# Reading a nanobody interface with 4-carboxymuconolactone decarboxylase

Our starting design is a nanobody that sits across a helical stretch of its target, 4-carboxymuconolactone decarboxylase from Pseudomonadota, and reaches into the nearby loops. Every structure and binding effect here comes from computation, and none from measurement.

Target sequence: MASNKPANYDTGKAMRAKVLGADYVAKAVSNPDDFAAPLQDIVTAHAWGTVWPREGLEPKIRSIATVSMLIALNRPNELKLHMRGAINNGVTPNELRELIIHASVYCGFPAAMDSMRHAKALLEELEAEK

Starting nanobody: DVQLVESGGGLVQPGGSLRLSCAASGDISSIFVTGWYRQAPGKQRELVATIFKDGKTYYADSVKGRFTISRDNAKNTVYLQMNSLRPEDTAVYYCNAGARVSGDTVRDYWGQGTLVTVSS

The two are predicted to dock like this:
């Protein structure tokens, strides 16, 4: 089957939905962005279709690593997304708190405090969705 | 290598049901995700439902509540039970498997597709 999408794109969509949740994928489909689409295709095929499915690091651990890097890089939009993904991948609220406490030593207190506010907001949001 | 063969497509009236089958052969132990995708004429292929080796599933919003994906490990077959079918479900349905080659490299494999037509 011929496609204009990169290799592993469809496996990437499946992996993205598994890690980030069905609601994220549905929201992305309902708000298409032609300007961002080429980058999103690359992200889907490579990050989600080629890297995340690799066996050598469990998805939960990949999420912890991803959240840690996003705290350090100060990328709050991606951080919020990946904190939700981390919970979906089995990171507990206590583990998320400990992750942020740990990050304070290496990323500094302002970054950790901002991340704690995002984590608290996420956990309240998830409780309301029950 | 992995080979996928779809079956179960056909013509059905609105409100009807069909069950699609995707039989896998070859290096089936390498498969970590199997999914159903569909493509209607003039439209892009869309993800319909997936099932992972650990049993976790995903459904597109347009089919949630109507379609059910399941797996029979003894037959190496993944099913898509499609209930309450609508004309907009008309498409060629493709089975796709994501597999780990040599433990580190991901490849996906496609079946040839099976046509589902929902029409009165």
């Amino acid at each position: 089957m011929a496609s204009n999408k990169p290799a592993n794109y469809d496996t990437g969509k499946a992996m993205r939905a598994k890690v980030l949740g069905a609601d994220y994928v549905a929201k992305a489909v309902s708000n298409p962005d032609d300007f961002a689409a080429p980058l999103q295709d690359i992200v889907t095929a490579h990050a989600w279709g080629t890297v995340w499915p690799r066996e050598g690091l469990e998805p939960k651990i990949r999420s912890i690593a991803t959240v840690s890097m996003l705290i350090a890089l100060n990328r709050p939009n991606e951080l919020k997304l990946h904190m939700r993904g981390a919970i979906n991948n089995g990171v507990t609220p206590n583990e998320l708190r400990e992750l942020i406490i740990h990050a304070s030593v290496y990323c500094g207190f302002p970054a950790a405090m901002d991340s704690m506010r995002h984590a608290k907001a996420l956990l309240e949001e998830l409780e309301a969705e029950k | 290598d992995v080979q996928l063969v779809e079956s179960g497509g056909g013509l059905v009236q609105p409100g009807g049901s069909l069950r699609l089958s995707c039989a896998a052969s070859g290096d089936i132990s390498s498969i970590f995700v199997t999914g159903w995708y569909r493509q209607a004429p003039g439209k892009q292929r869309e993800l319909v439902a997936t099932i992972f080796k650990d049993g976790k599933t995903y459904y597109a919003d347009s089919v949630k509540g109507r379609f059910t994906i399941s797996r029979d490990n003894a037959k190496n077959t993944v099913y898509l039970q499609m209930n309450s079918l609508r004309p907009e479900d008309t498409a060629v349905y493709y089975c796709n498997a994501g597999a780990r080659v040599s433990g580190d490299t991901v490849r996906d494999y496609w079946g040839q597709g099976t046509l589902v037509t929902v029409s009165s």

Numbering runs sequentially along each chain, with no antibody scheme. The binder's CDR2 lies along the target helix from Ala14 to Lys18, while framework residues Tyr37, Arg45 and Trp110 gather around target Asp10. CDR1 touches target Thr11 and Pro53, and CDR3 spans target Asn8 and the loop from Pro53 to Glu55.

Each candidate makes one change to the binder and is compared with the working design, the best so far.

## 1. Tyr58→Asn

Tyr58, in CDR2, rests against target Ala17 and Ala22. Is Tyr58→Asn a good idea or a bad idea for binding?

Prediction: Neither, really. Binding holds about steady.

Asn keeps Ala17 but loses Ala22. New contacts elsewhere, including a salt bridge from binder Lys64 to target Asp23, may compensate. The ring seems dispensable, but we keep the starting design.

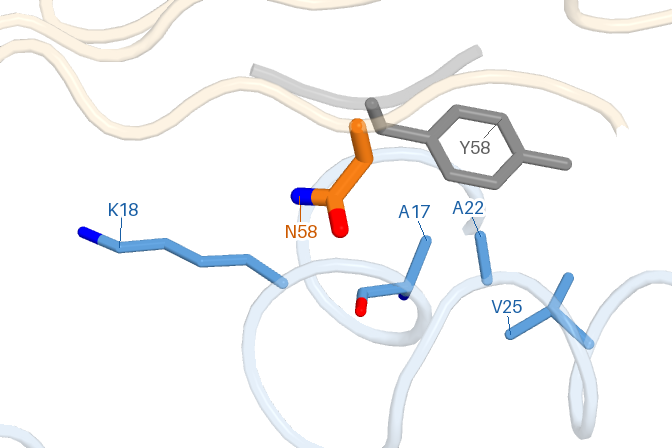
Tyr58→Asn beside target Ala17, Lys18, Ala22 and Val25, with the old side chain gray, the new one orange and target residues blue. Here and below, any dashes link polar atoms that lie close in one sampled model; the description keeps to bonds found in a majority of the models.

## 2. Gly103→His

Gly103, in CDR3, has no lasting contact with the target. Suppose Gly103→His were present. Would the nanobody become a poorer binder?

Prediction: No, about as good as before.

The His backbone hydrogen-bonds to target Arg54. Next door, binder Asp104 loses its salt bridge to Arg54 and bonds to the backbone of target Glu55. This looks like an even trade, and Gly stays.

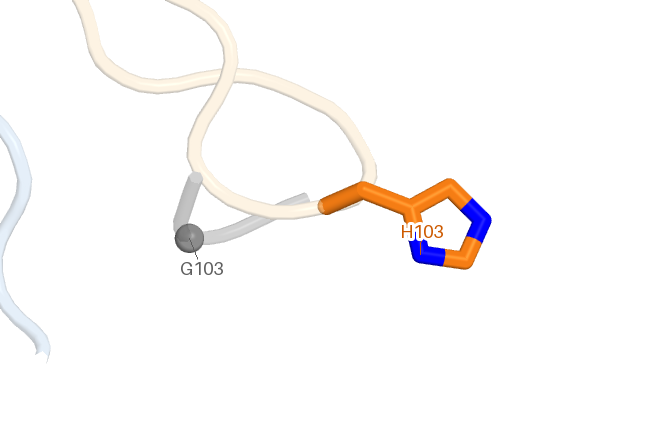
Gly103→His, with the old binder laid onto the new pose and no target residue close enough to draw.

## 3. Phe52→Ile

Phe52, in CDR2, lies against target Ala14, Met15 and Lys18. Could you say whether the binder attaches better after Phe52→Ile?

Prediction: No, it attaches far less well.

No reliable pose emerges, so we have no new contacts to inspect. Ile is hydrophobic too, but probably cannot cover this surface as a flat ring does. We keep Phe.

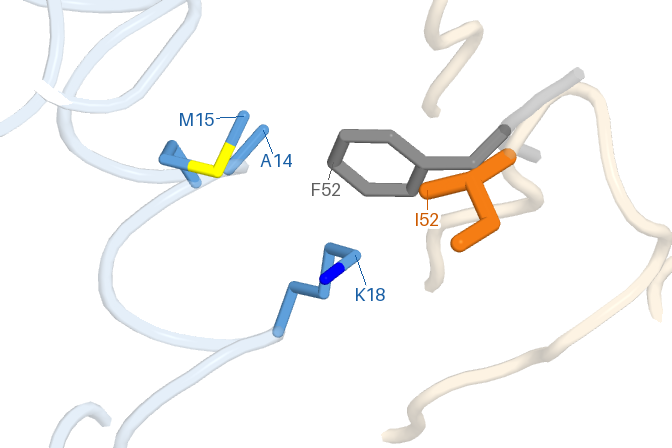
Phe52→Ile with target Ala14, Met15 and Lys18.

## 4. Phe52→Leu

Take the same ring, against target Ala14, Met15 and Lys18. In which direction does Phe52→Leu push binding?

Prediction: Sharply downward.

Again the binder's placement is uncertain. Leu branches farther from the backbone than Ile yet also fares badly, suggesting that the ring's size and shape matter beyond its greasiness. Phe stays.

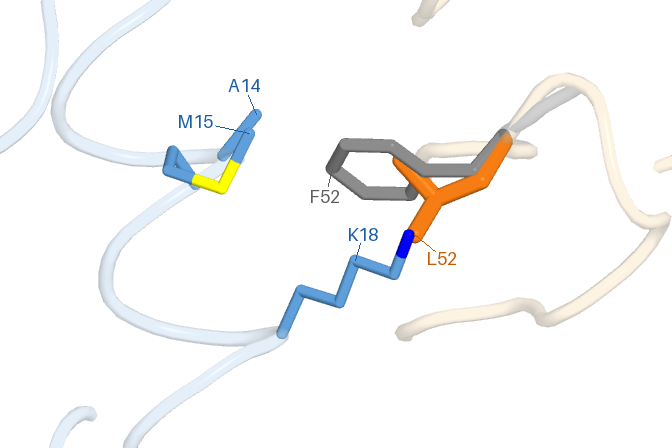
Phe52→Leu laid onto the earlier design's pose, with target Ala14, Met15 and Lys18.

## 5. Phe32→Tyr

Phe32, in CDR1, touches target Thr11 and Pro53. What about Phe32→Tyr: good idea or bad?

Prediction: Neither. Affinity is about the same.

Tyr keeps Pro53 and exchanges Thr11 for target Met15, while binder Val33 picks up Thr11. Aromatic rings stack well against proline, which may be why either serves. The working design keeps Phe.

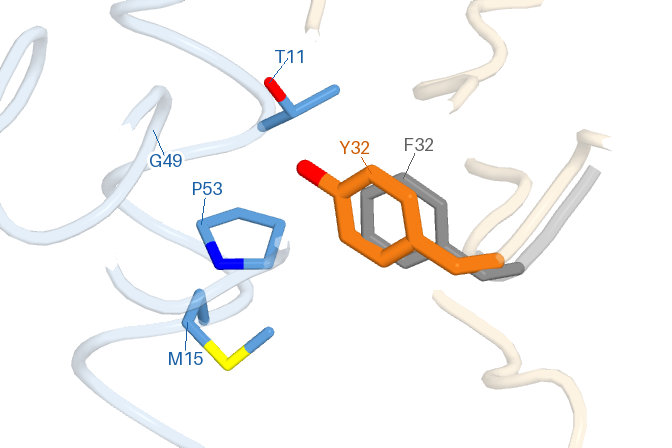
Phe32→Tyr among target Thr11, Met15, Gly49 and Pro53.

## 6. Asp108→Glu

Asp108, in CDR3, touches target Asn8 and sits near the like charge of target Asp10. Suppose we make Asp108→Glu. Is this a poorer binder?

Prediction: No, a better one.

Glu keeps Asn8 and also meets target Asp10 and Thr11, hydrogen-bonding to the backbone of both and to the Thr11 side chain. Its extra carbon apparently brings the carboxylate within reach of the start of the helix, where exposed backbone NH groups welcome negative charge. That seems to outweigh the remaining repulsion from Asp10. Glu108 joins the working design.

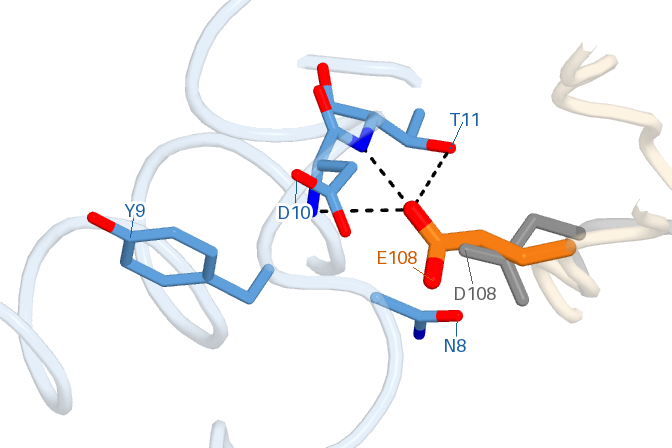
Asp108→Glu beside target Asn8, Tyr9, Asp10 and Thr11.

## 7. Asp104→Asn

In the working design, CDR3's Asp104 forms a salt bridge with target Arg54 and a hydrogen bond to the backbone of target Glu55, close to that residue's negative charge. Does the binder attach better after Asp104→Asn?

Prediction: Yes, it attaches better.

Asn gives up the salt bridge, keeps the hydrogen bond and nestles against both Arg54 and Glu55. Relief from repulsion is plausibly worth more here than the ion pair. We carry Asn104 forward alongside Glu108.

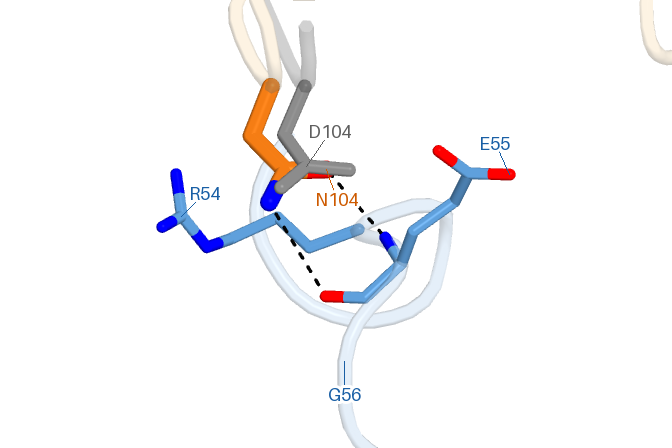
Asp104→Asn beside target Arg54, Glu55 and Gly56.

## 8. Phe52→Gly

We return to CDR2's Phe52, which covers target Ala14, Met15 and Lys18. Which way does Phe52→Gly move binding?

Prediction: Steeply downward.

Gly only grazes Lys18. Binder Val33 now reaches Ala14, and binder Lys56 bonds to the backbone of target Asn88, but these appear to be poor substitutes for the ring's broad contact. Phe remains.

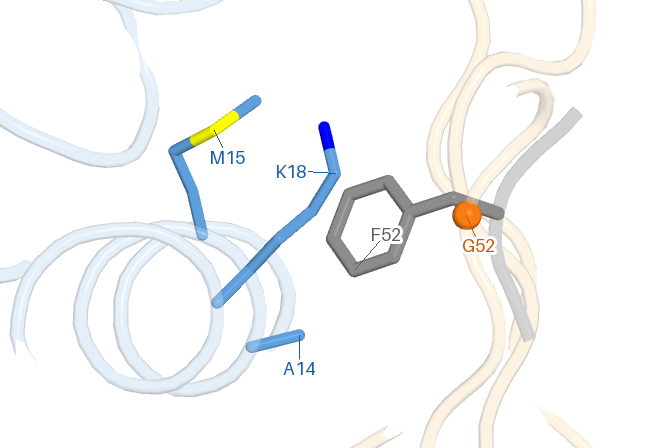
Phe52→Gly with target Ala14, Met15 and Lys18.

## 9. Phe32→Met

In the working design, Phe32 contacts target Thr11, Met15 and Pro53. Is Phe32→Met a good or a bad idea?

Prediction: A bad idea; binding drops.

Met holds on to Pro53 alone. A slim, flexible chain seems unable to span the gap between the target's helix and loop as Phe and Tyr do. We keep Phe.

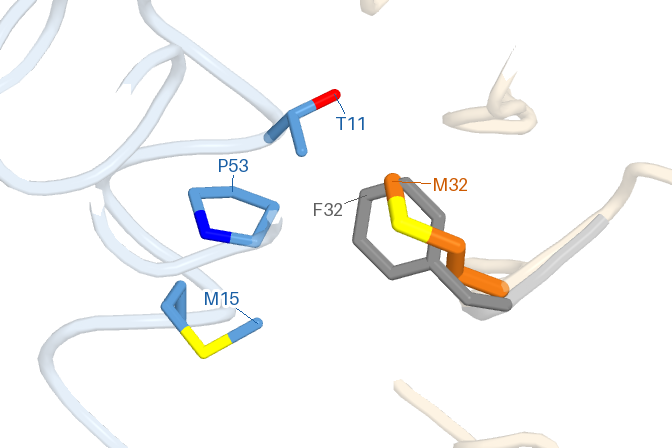
Phe32→Met with target Thr11, Met15 and Pro53.

## 10. Tyr58→Val

Tyr58 still rests on target Ala17 and Ala22. Suppose Tyr58→Val were present. Would binding be poorer?

Prediction: No, it would be better.

Val sits against target Ala17 and Lys18. Elsewhere, binder Leu47 gains target Ala14, and binder Lys56 bonds to the backbone of target Asn88. A compact nonpolar group may settle onto the helix more snugly than bulky Tyr or polar Asn, though Asn was tried in an earlier design. Val58 joins Asn104 and Glu108.

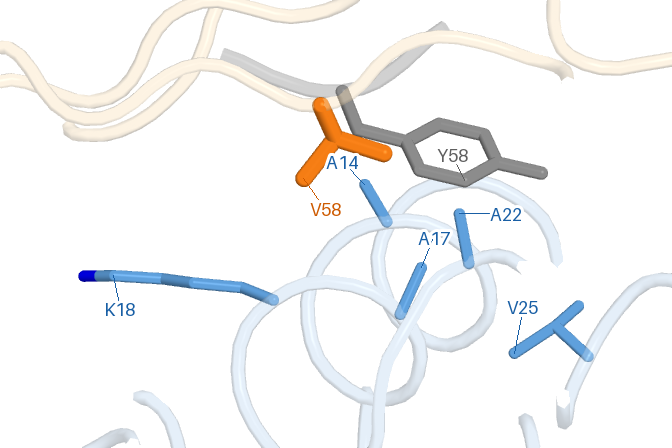
Tyr58→Val among target Ala14, Ala17, Lys18, Ala22 and Val25.

## 11. Thr50→Ser

Thr50, in CDR2, leans on target Ala14. Can you say whether Thr50→Ser makes the binder attach better?

Prediction: No, it attaches about as before.

Without the methyl group, Ser just brushes Ala14, while the backbone of binder Arg45 gains a hydrogen bond to target Lys13. The methyl's contribution is probably small or offset. Thr stays.

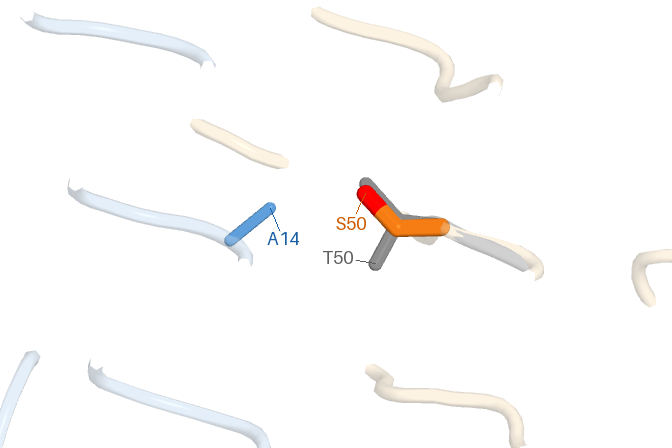
Thr50→Ser beside target Ala14.

## 12. Tyr59→Ile

Tyr59, in CDR2, has only a glancing contact with target Ala22. In which direction does Tyr59→Ile push binding?

Prediction: Nowhere much; it stays put.

Ile is just as marginal against Ala22. Although next to Val58 in sequence, this position seems to contribute little to the interface. We keep Tyr.

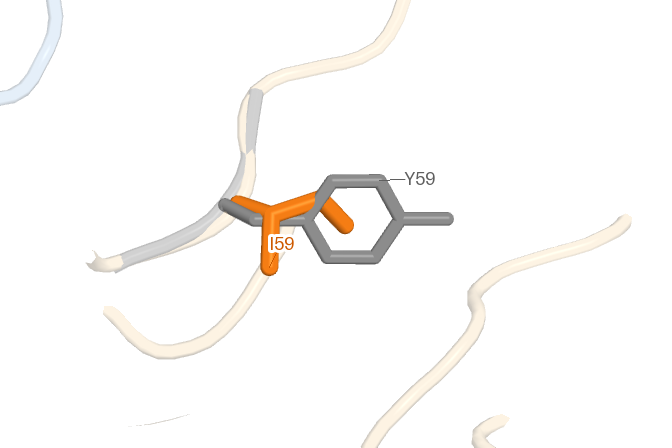
Tyr59→Ile, with no target residue close enough to draw.

## 13. Ile28→Thr

Ile28, in CDR1, makes no consistent contact with the target. So, Ile28→Thr: good idea or bad idea?

Prediction: Neither, really. Binding holds about steady.

Thr does not engage the target either, which presumably explains the indifference to polarity. Belonging to a CDR does not guarantee a role in binding. Ile stays.

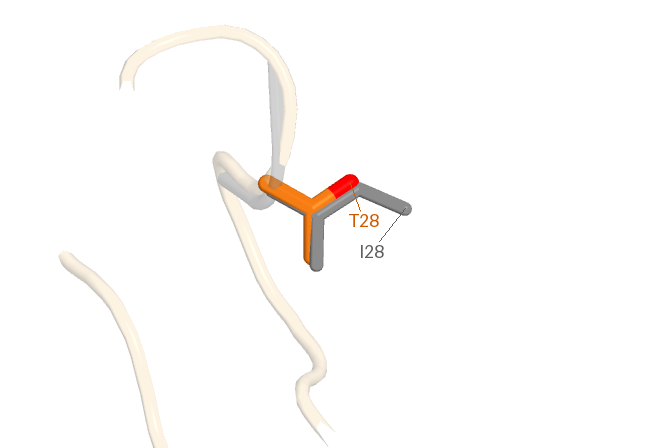
Ile28→Thr, with no target residue near enough to show.

## 14. Asn96→Arg

Asn96, at the base of CDR3, lightly brushes target Thr11. Imagine Asn96→Arg in place. Would we have a poorer binder?

Prediction: Yes, a far poorer one.

Arg does reach target Asp10 and Thr11, and hydrogen-bonds to Thr11. But binder Leu47 loses target Ala14, and binder Val106 loses its backbone hydrogen bond to target Asn8. The long side chain may crowd the interface and displace its neighbors, so local gains can mislead. We keep Asn.

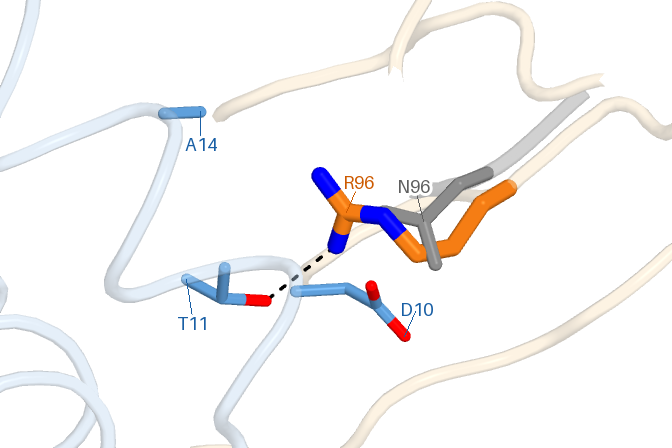
Asn96→Arg with target Asp10, Thr11 and Ala14.

## 15. Asn104→Glu

Asn104 lies against target Arg54 and Glu55 and bonds to the Glu55 backbone. Would you say the binder attaches better after Asn104→Glu?

Prediction: No, it attaches less well.

Glu restores a salt bridge to Arg54 but loses contact with Glu55, hydrogen bond included. Both acids pair with Arg54 and both trail Asn, suggesting that a neutral group better suits this loop of mixed charges. Asn stays.

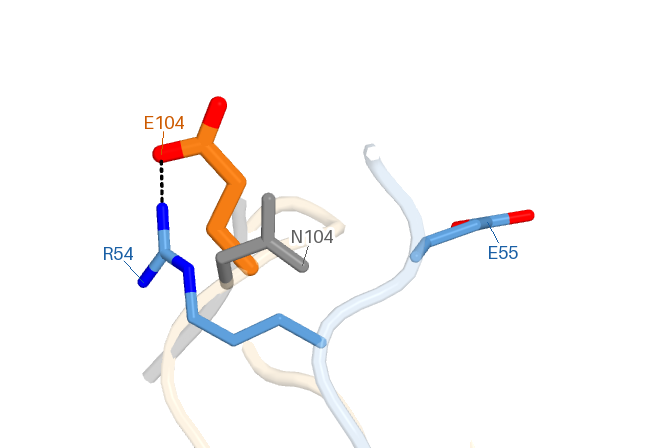
Asn104→Glu beside target Arg54 and Glu55.

## 16. Phe32→Ser

Phe32 now touches target Thr11 and Pro53. Where does Phe32→Ser send binding?

Prediction: A long way down.

Ser makes no lasting target contact. CDR3 gains some hydrogen bonds elsewhere, but binder Arg100 loses its bond to the Pro53 backbone, and binder Val106 no longer lies against target Asn8. The ring may therefore support nearby contacts as well as making its own. Phe remains.

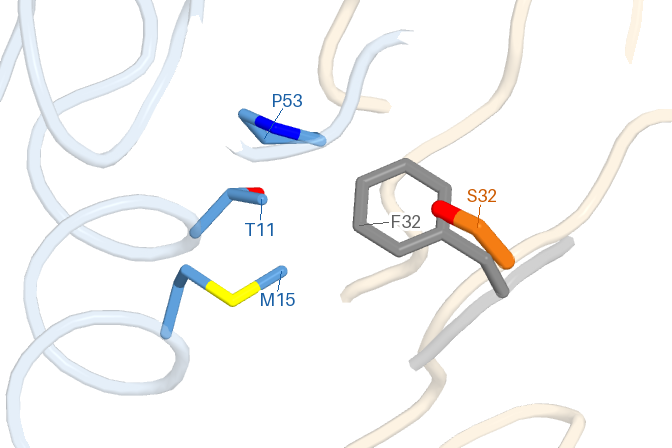
Phe32→Ser with target Thr11, Met15 and Pro53.

## 17. Arg100→Gly

Arg100, in CDR3, hydrogen-bonds to the backbone of target Pro53 and forms a salt bridge with target Glu55. Is Arg100→Gly a good idea for binding, or a bad one?

Prediction: A bad idea; binding drops sharply.

Gly has no stable hold on the target, and binder Asn104 no longer nestles against Glu55. Arg's reach and positive charge probably anchor CDR3 to this loop, and Gly may also loosen the backbone. We keep Arg.

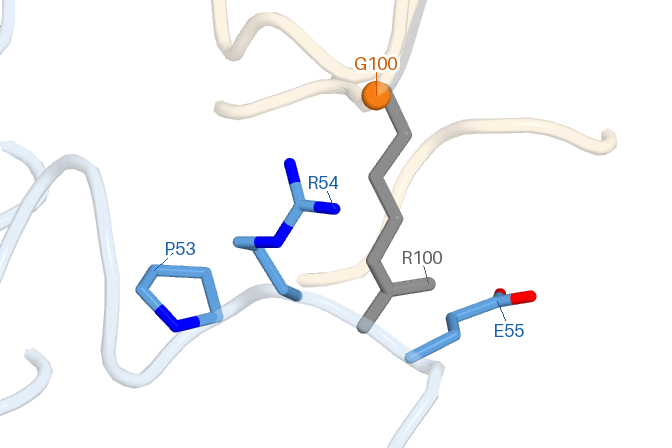
Arg100→Gly beside target Pro53, Arg54 and Glu55.

## What does this target want?

The best design carries Tyr58→Val, Asp104→Asn and Asp108→Glu. It is predicted to bind far better than the start, with a confidently modelled interface.

Final nanobody: DVQLVESGGGLVQPGGSLRLSCAASGDISSIFVTGWYRQAPGKQRELVATIFKDGKTVYADSVKGRFTISRDNAKNTVYLQMNSLRPEDTAVYYCNAGARVSGNTVREYWGQGTLVTVSS

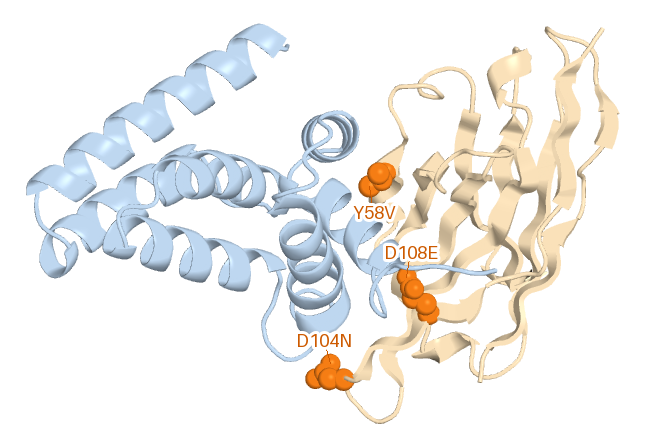
The whole final complex, with the target pale blue, the binder pale orange and the side chains that differ from the start as orange spheres.

The predictions favor aromatic rings at the core of the binder's interface: Phe52 over target Ala14, Met15 and Lys18, and Phe or Tyr at position 32 against target Pro53. At binder position 58, they favor compact, nonpolar Val against target Ala17 and Lys18.

In CDR3, they favor Glu108, long enough to hydrogen-bond at target Asp10 and Thr11; positive Arg100, holding target Pro53 and Glu55; and neutral, polar Asn104 beside target Arg54 and Glu55. Binder positions 28, 50, 59 and 103 tolerate the one change tried at each. The framework contacts around target Asp10 and the salt bridge from binder Asp54 to target Lys18 persist, but their importance is untested.

In the binder, the predictions argue against losing the ring at 32 or 52, stripping away Arg100, placing an acid at 104, or putting a bulky Arg at 96.